# An antibody Fv against a putative pterin-4-alpha-carbinolamine dehydratase

An arginine on a target helix lay at the centre of this site, within reach of both antibody chains. The target was the putative pterin-4-alpha-carbinolamine dehydratase of Dinoroseobacter shibae. However reasonable they look, all the structures and binding effects described here were computed, and none was measured.

Target sequence: MAQKLDDSTRDEHLAPLMRAGWEMVEGRDAIKKTFVFGDFTEAFAFMTGTALWAEKWDHHPEWSNVYKTVEVTLTTHDVGGLSELDIKLASKMDNLA

Starting Fv: VH: QITLKESGPTLVKPTQTLTLTCTFSGFSLSSSVAIASWIRQPPGKALEWLALINGKDEKFNNPSLKSRLTVTKDTSKNQVVLTMTNMDPVDTATYYCARERFFIGFDYWGQGTLVTVSS VL: DIQMTQSPSSLSTSVGDRVTITCRASQGIMSNLAWYQQKPGKAPKLLIYEASTLASGVASRFSGSGSGTDFTFTISSLQPEDVATYFCQQDASLSWTFGQGTKLEIK

Residues are numbered sequentially along each chain, not by an antibody scheme. In the starting design, that arginine, target Arg19, formed salt bridges with heavy-chain Glu100 and light-chain Asp91, while heavy-chain Leu52 and Phe60 and light-chain Trp96 lay against it. Heavy-chain Phe102 and Phe103 covered the helical surface around target Pro16 and Ser91, and CDR-L1 reached target Glu12 and His13.

## The light-chain loops and CDR-H3

Step 1, light-chain G28F, gave a predicted loss against the starting design. Gly28 in CDR-L1 had only grazed target Glu12, and the variant could not be placed reliably on the target. The loop may have needed glycine's small size or backbone freedom, but so marginal a contact did not explain the result.

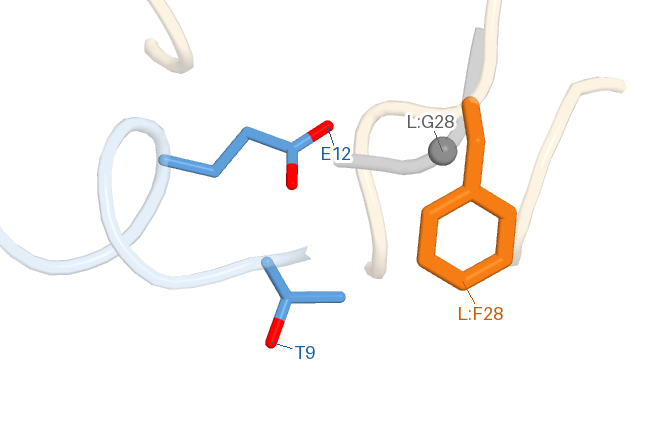
Light-chain G28F near target Thr9 and Glu12, with the old side chain in gray, the new one in orange and target residues in blue. Only one of the repeated predictions is pictured each time, with dashes for its possible hydrogen bonds; the text counts only contacts that most of the models share.

In step 2, light-chain A92N ranked lower than the starting design. Ala92 in CDR-L3 had made faint contact with target Asp11, Glu12 and Ala15, and no dependable complex emerged with asparagine. A larger polar group was perhaps hard to fit so close to the helix.

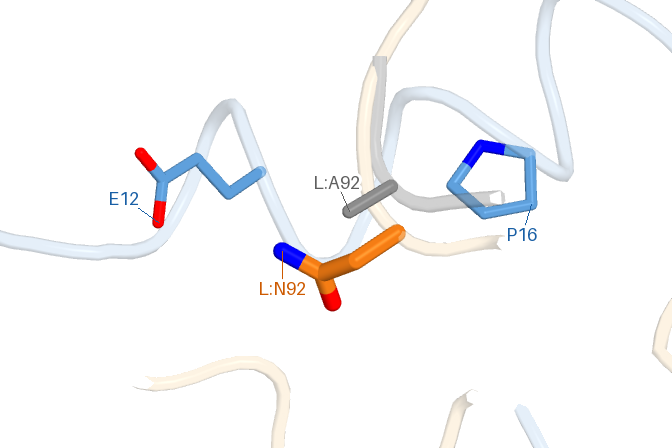
Light-chain A92N beside target Glu12 and Pro16.

Step 3 combined heavy-chain R101F with light-chain G28H and L94D, and was predicted to bind far worse. Light-chain Leu94 had rested on target Ala15, whereas heavy-chain Arg101 and light-chain Gly28 had scarcely reached the target. The variant's binding geometry was uncertain. A carboxylate is a poor partner for an alanine methyl group, but any of the mutations could have contributed.

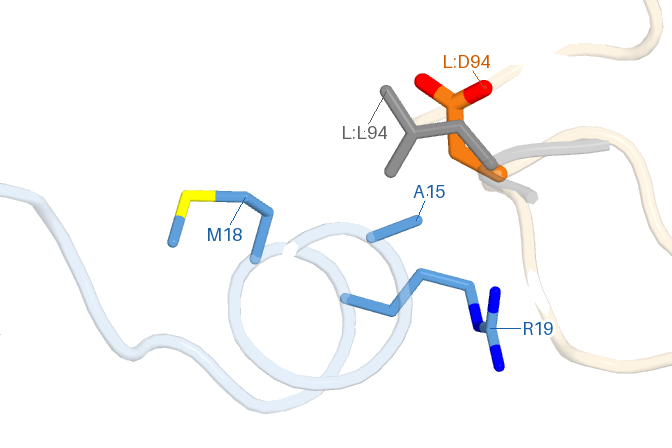
Light-chain L94D, laid onto the earlier design's pose, with target Ala15, Met18 and Arg19.

With heavy-chain R101N and light-chain D91E and S93D, step 4 produced a large predicted loss, leaving the start as the best design so far. Light-chain Asp91 and Ser93 had both hydrogen-bonded to target Arg19 through their backbones, and Asp91 had added its salt bridge. The new contacts could not be assigned with confidence. Extra negative charge near the arginine evidently did not guarantee a gain, although its effect could not be separated from the other changes.

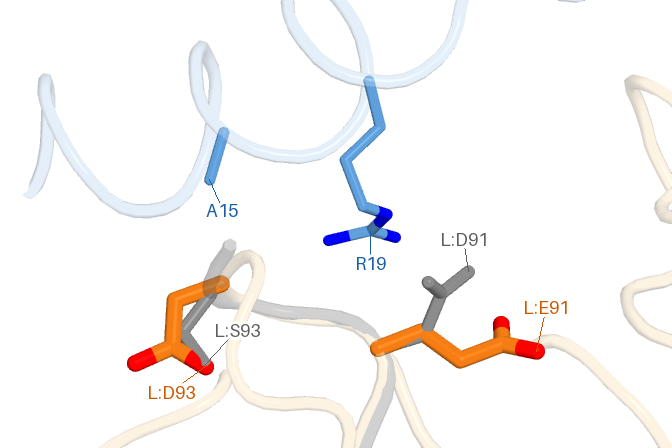
Light-chain D91E and S93D, superimposed on the earlier design's pose, with target Ala15 and Arg19.

The modelled interface improved in step 5 with light-chain M30L, which was carried forward. Met30 had packed against target Glu12 and His13, and leucine kept those contacts while also reaching target Thr9. Its branched, less flexible side chain may have fitted this edge of the helix more closely. Elsewhere, heavy-chain Arg101 gained a hydrogen bond to target Asn95.

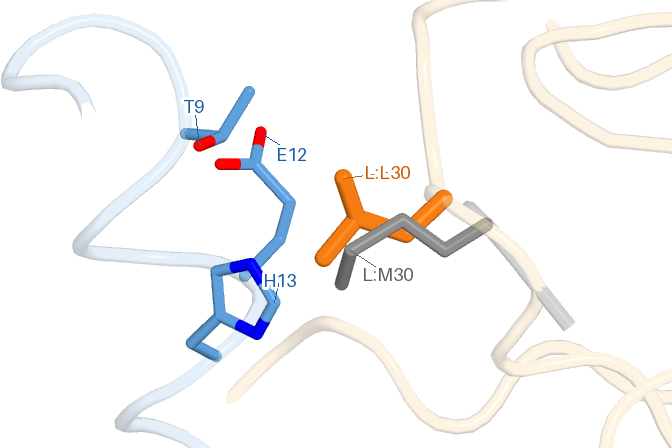
Light-chain M30L with target Thr9, Glu12 and His13.

## The heavy-chain rim

Step 6 added heavy-chain E58H, F60W and R101D to the M30L design and ranked far lower. Glu58 had brushed target Met18 and Gly21, Phe60 had lain against target Arg19, and Arg101 had hydrogen-bonded to the backbone and side chain of target Asn95. No trustworthy pose remained. Charge reversal near target Asp94 and crowding by the larger ring were both possible causes.

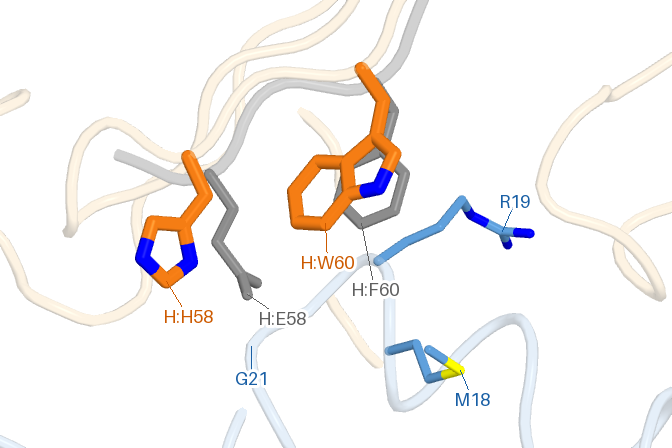
Heavy-chain F60W and E58H, laid onto the earlier design's pose, with target Met18, Arg19 and Gly21.

Heavy-chain R101H alone, in step 7, made the Fv much less likely to bind, by the model. The arginine had hydrogen-bonded to target Asn95, whereas the histidine variant had no well-defined placement. Histidine is shorter and mostly neutral, so the position probably depended on arginine's reach, hydrogen-bond donors or charge.

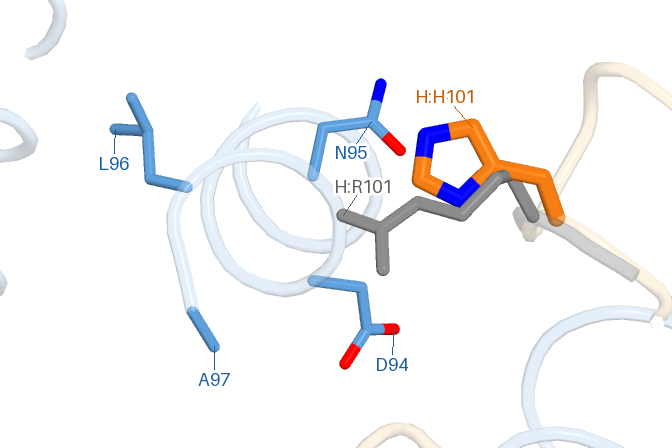
Heavy-chain R101H near target Asp94, Asn95, Leu96 and Ala97.

## Around target Pro16, Arg19 and Ala20

Step 8, light-chain D91L, brought a large predicted gain and became the best design so far. The aspartate's salt bridge to target Arg19 disappeared, and leucine only skimmed target Pro16. Around it, heavy-chain framework residue Trp49 came to rest on Arg19, heavy-chain Phe60 reached target Met18, and a backbone hydrogen bond to Arg19 passed from light-chain Ser93 to Leu94.

Leucine's own contact was too slight to account for the gain. Burying a carboxylate costs it its hydration, and with heavy-chain Glu100 already pairing with the arginine, another acid may have cost more than it returned.

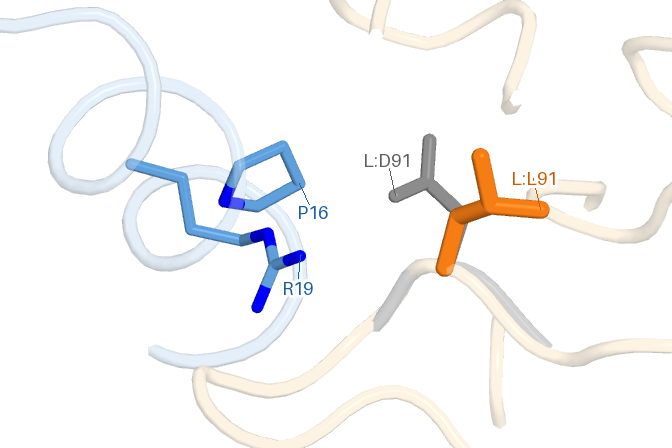
Light-chain D91L beside target Pro16 and Arg19.

In step 9, heavy-chain I35G caused the modelled interface to deteriorate sharply. Ile35 in CDR-H1 had covered target Ala20, but glycine made no lasting contact. Heavy-chain Ser32, Val33 and Phe102 also lost their packing on target Phe35, Asp94 and Pro16, respectively. New contacts from heavy-chain Phe102 to target Arg19 and from Phe103 to target Leu17 did not compensate. The spread of changes suggested that the isoleucine had also supported the surrounding loops.

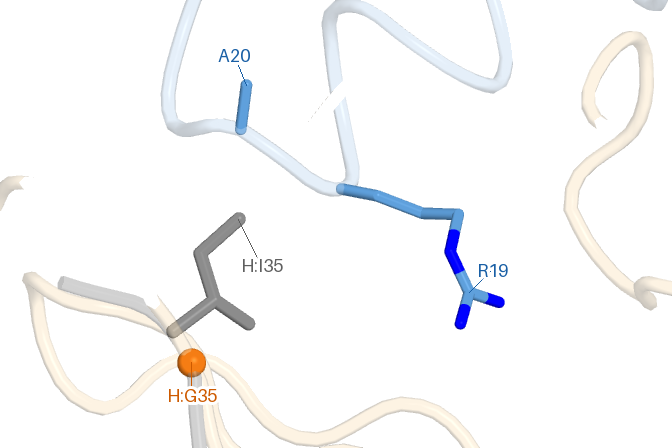
Heavy-chain I35G with target Arg19 and Ala20.

Heavy-chain E100S, step 10, was predicted to bind far worse. In the best design so far, Glu100 supplied the remaining salt bridge to target Arg19, and with serine the complex could not be modelled reliably. A short, neutral side chain presumably left the enclosed arginine without a countercharge.

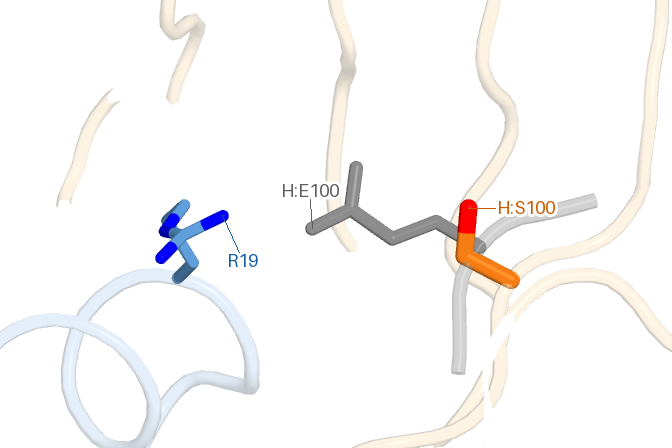
Heavy-chain E100S beside target Arg19.

Step 11, heavy-chain F103V, left the ranking essentially unchanged and was not retained. Phe103 had spanned target Pro16, Ile87 and Ser91, whereas valine made only glancing contact with Ser91. The ring apparently contributed less than its contacts implied.

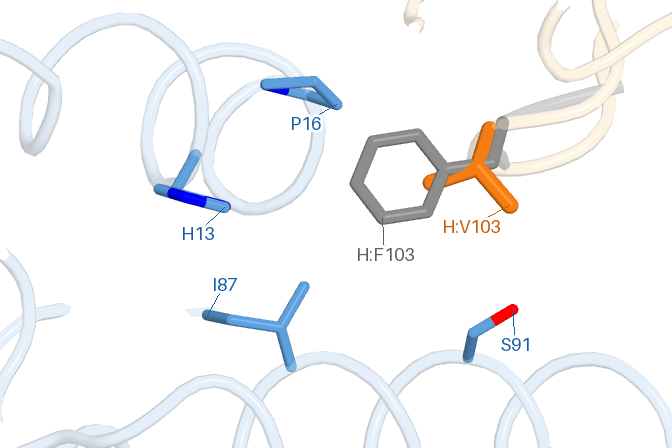
Heavy-chain F103V with target His13, Pro16, Ile87 and Ser91.

Heavy-chain I35L gave neither a clear predicted gain nor a loss in step 12, so isoleucine stayed. Both side chains packed against target Ala20. Taken with the glycine variant, this suggested that hydrophobic bulk mattered more here than the position of the branch.

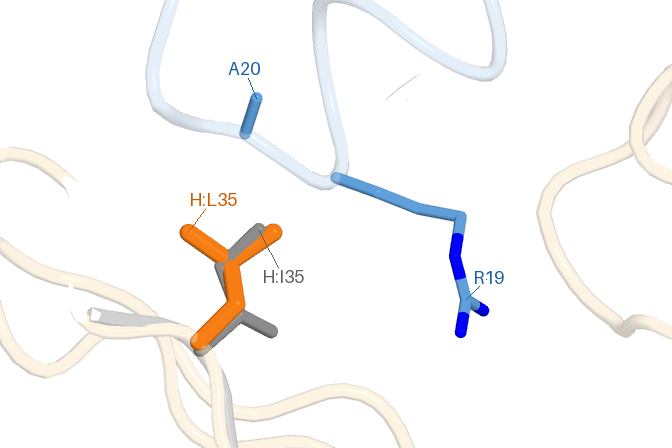
Heavy-chain I35L next to target Arg19 and Ala20.

Step 13, heavy-chain N54D, ranked far below the best design so far. Asn54 in CDR-H2 had hydrogen-bonded to the backbone of target Arg19, and the aspartate variant found no convincing orientation. Although similar in size, aspartate lacks the amide's donor group. It probably could not satisfy a backbone carbonyl, and its charge may have been unwelcome there.

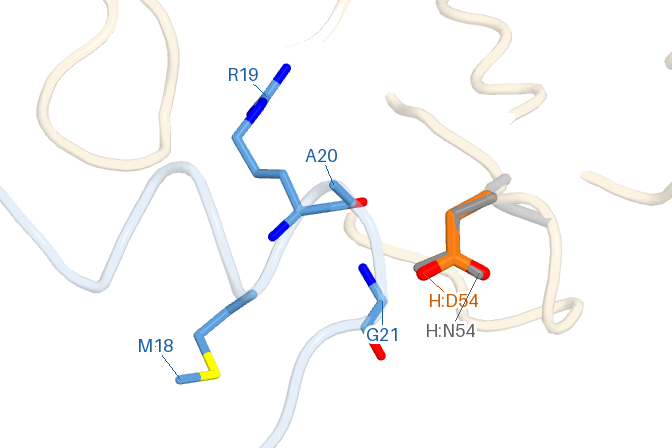
Heavy-chain N54D, overlaid on the earlier design's pose, with target Met18, Arg19, Ala20 and Gly21.

With light-chain W96L in step 14, the Fv was more likely to bind, by the model, and the mutation was kept. Leucine lay against target Arg19, as tryptophan had. The backbones of light-chain Leu91 and Ser93 gained hydrogen bonds to that arginine, while light-chain Leu94 lost its own and picked up contact with target Met18. Heavy-chain Trp49 no longer packed on Arg19. The smaller side chain may have let CDR-L3 settle more comfortably around the arginine.

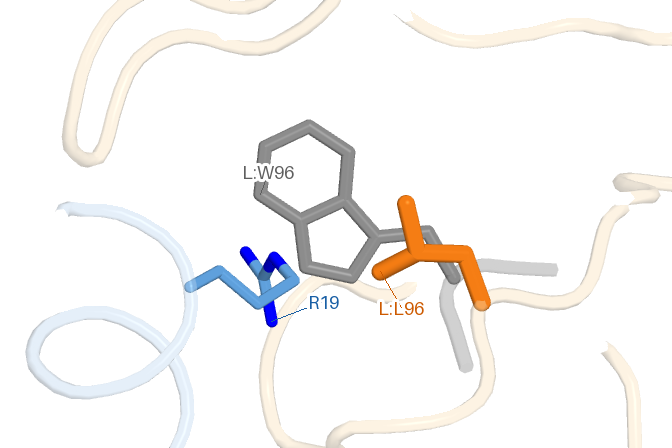
Light-chain W96L beside target Arg19.

## CDR-H3 and its neighbours on the target helices

Step 15 introduced heavy-chain I35M, F102I and F103R and was predicted to bind better, so all three were carried forward. Met35 kept the contact with target Ala20 and extended to Arg19. Ile102 preserved the phenylalanine's packing on target Pro16, Leu17, Ala20, Ser91 and Asp94, but not Ala90. Arg103 stayed against target Pro16, gave up Ile87 and hydrogen-bonded to Ser91, a role suited to its aliphatic stem and polar tip.

Nearby, heavy-chain Val33 gained contact with target Phe35 and Ala97, and heavy-chain Trp49 returned to Arg19. Heavy-chain Phe60 left target Met18, and light-chain Leu91 and Ser93 lost their backbone bonds to Arg19. The gain could not be assigned to any single mutation.

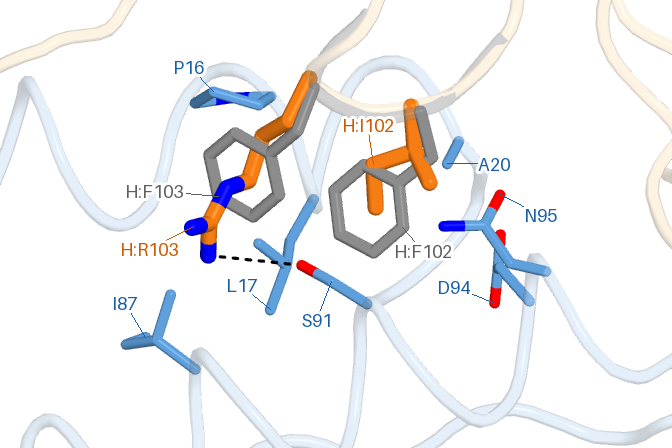
Heavy-chain F102I and F103R with target Pro16, Leu17, Ala20, Ile87, Ser91, Asp94 and Asn95.

In step 16, heavy-chain E100D and R101K with light-chain A92S gave a predicted loss and were not kept. Unlike the glutamate, Asp100 held no stable contact with the target, and Lys101 rested on target Asn95 without arginine's hydrogen bond. Ser92 retained alanine's packing on target Glu12 and added a bond to its backbone.

Heavy-chain Met35 and Trp49 lost contact with target Arg19, and light-chain Gln27 lost a hydrogen bond to Glu12. In exchange, heavy-chain Asn54 reached target Ala20, and light-chain Leu91 and Ser93 regained their backbone bonds to Arg19. The missing salt bridge was a plausible cause, consistent with E100S, but E100D was not tested alone.

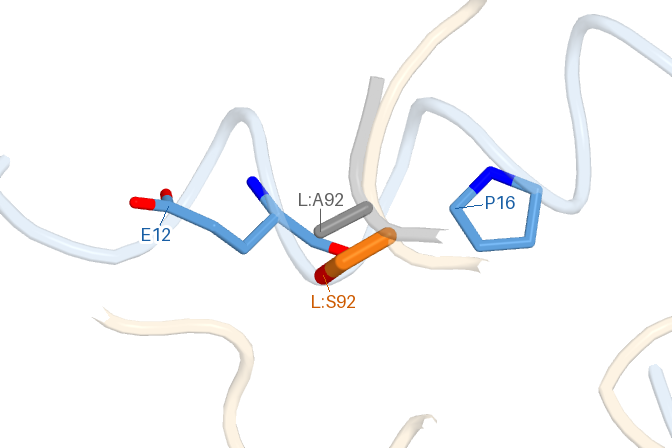
Light-chain A92S near target Glu12 and Pro16.

## The interface as a whole

The step 15 design was the best overall and ranked far higher than the start, with a confidently predicted interface. It carried heavy-chain I35M, F102I and F103R and light-chain M30L, D91L and W96L.

Final Fv: VH: QITLKESGPTLVKPTQTLTLTCTFSGFSLSSSVAMASWIRQPPGKALEWLALINGKDEKFNNPSLKSRLTVTKDTSKNQVVLTMTNMDPVDTATYYCARERIRIGFDYWGQGTLVTVSS VL: DIQMTQSPSSLSTSVGDRVTITCRASQGILSNLAWYQQKPGKAPKLLIYEASTLASGVASRFSGSGSGTDFTFTISSLQPEDVATYFCQQLASLSLTFGQGTKLEIK

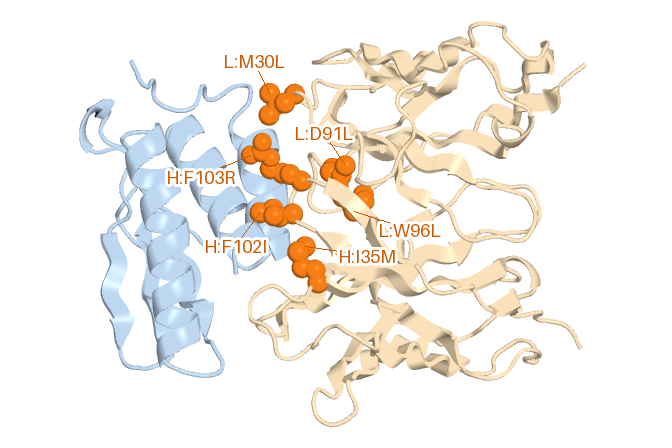
The final complex, with the target in pale blue, the Fv in pale orange and the side chains that differ from the start as orange spheres.

The predictions favored enclosing target Arg19 in a largely hydrophobic pocket, with glutamate at heavy-chain 100 as its countercharge and leucines at light-chain 91 and 96. They also favored asparagine at heavy-chain 54 for the arginine's backbone, a sizeable nonpolar side chain at heavy-chain 35 over target Ala20, arginine at heavy-chain 101 for target Asn95, and leucine at light-chain 30 against target Thr9, Glu12 and His13. A hydrophobic residue at heavy-chain 102 bridged the target helices, while position 103 tolerated quite different side chains.

The predictions disfavored removing the charge at heavy-chain 100, or placing glycine at heavy-chain 35, aspartate at 54 or histidine at 101. On the light chain, they argued against an acid at 91, phenylalanine at 28 and asparagine at 92.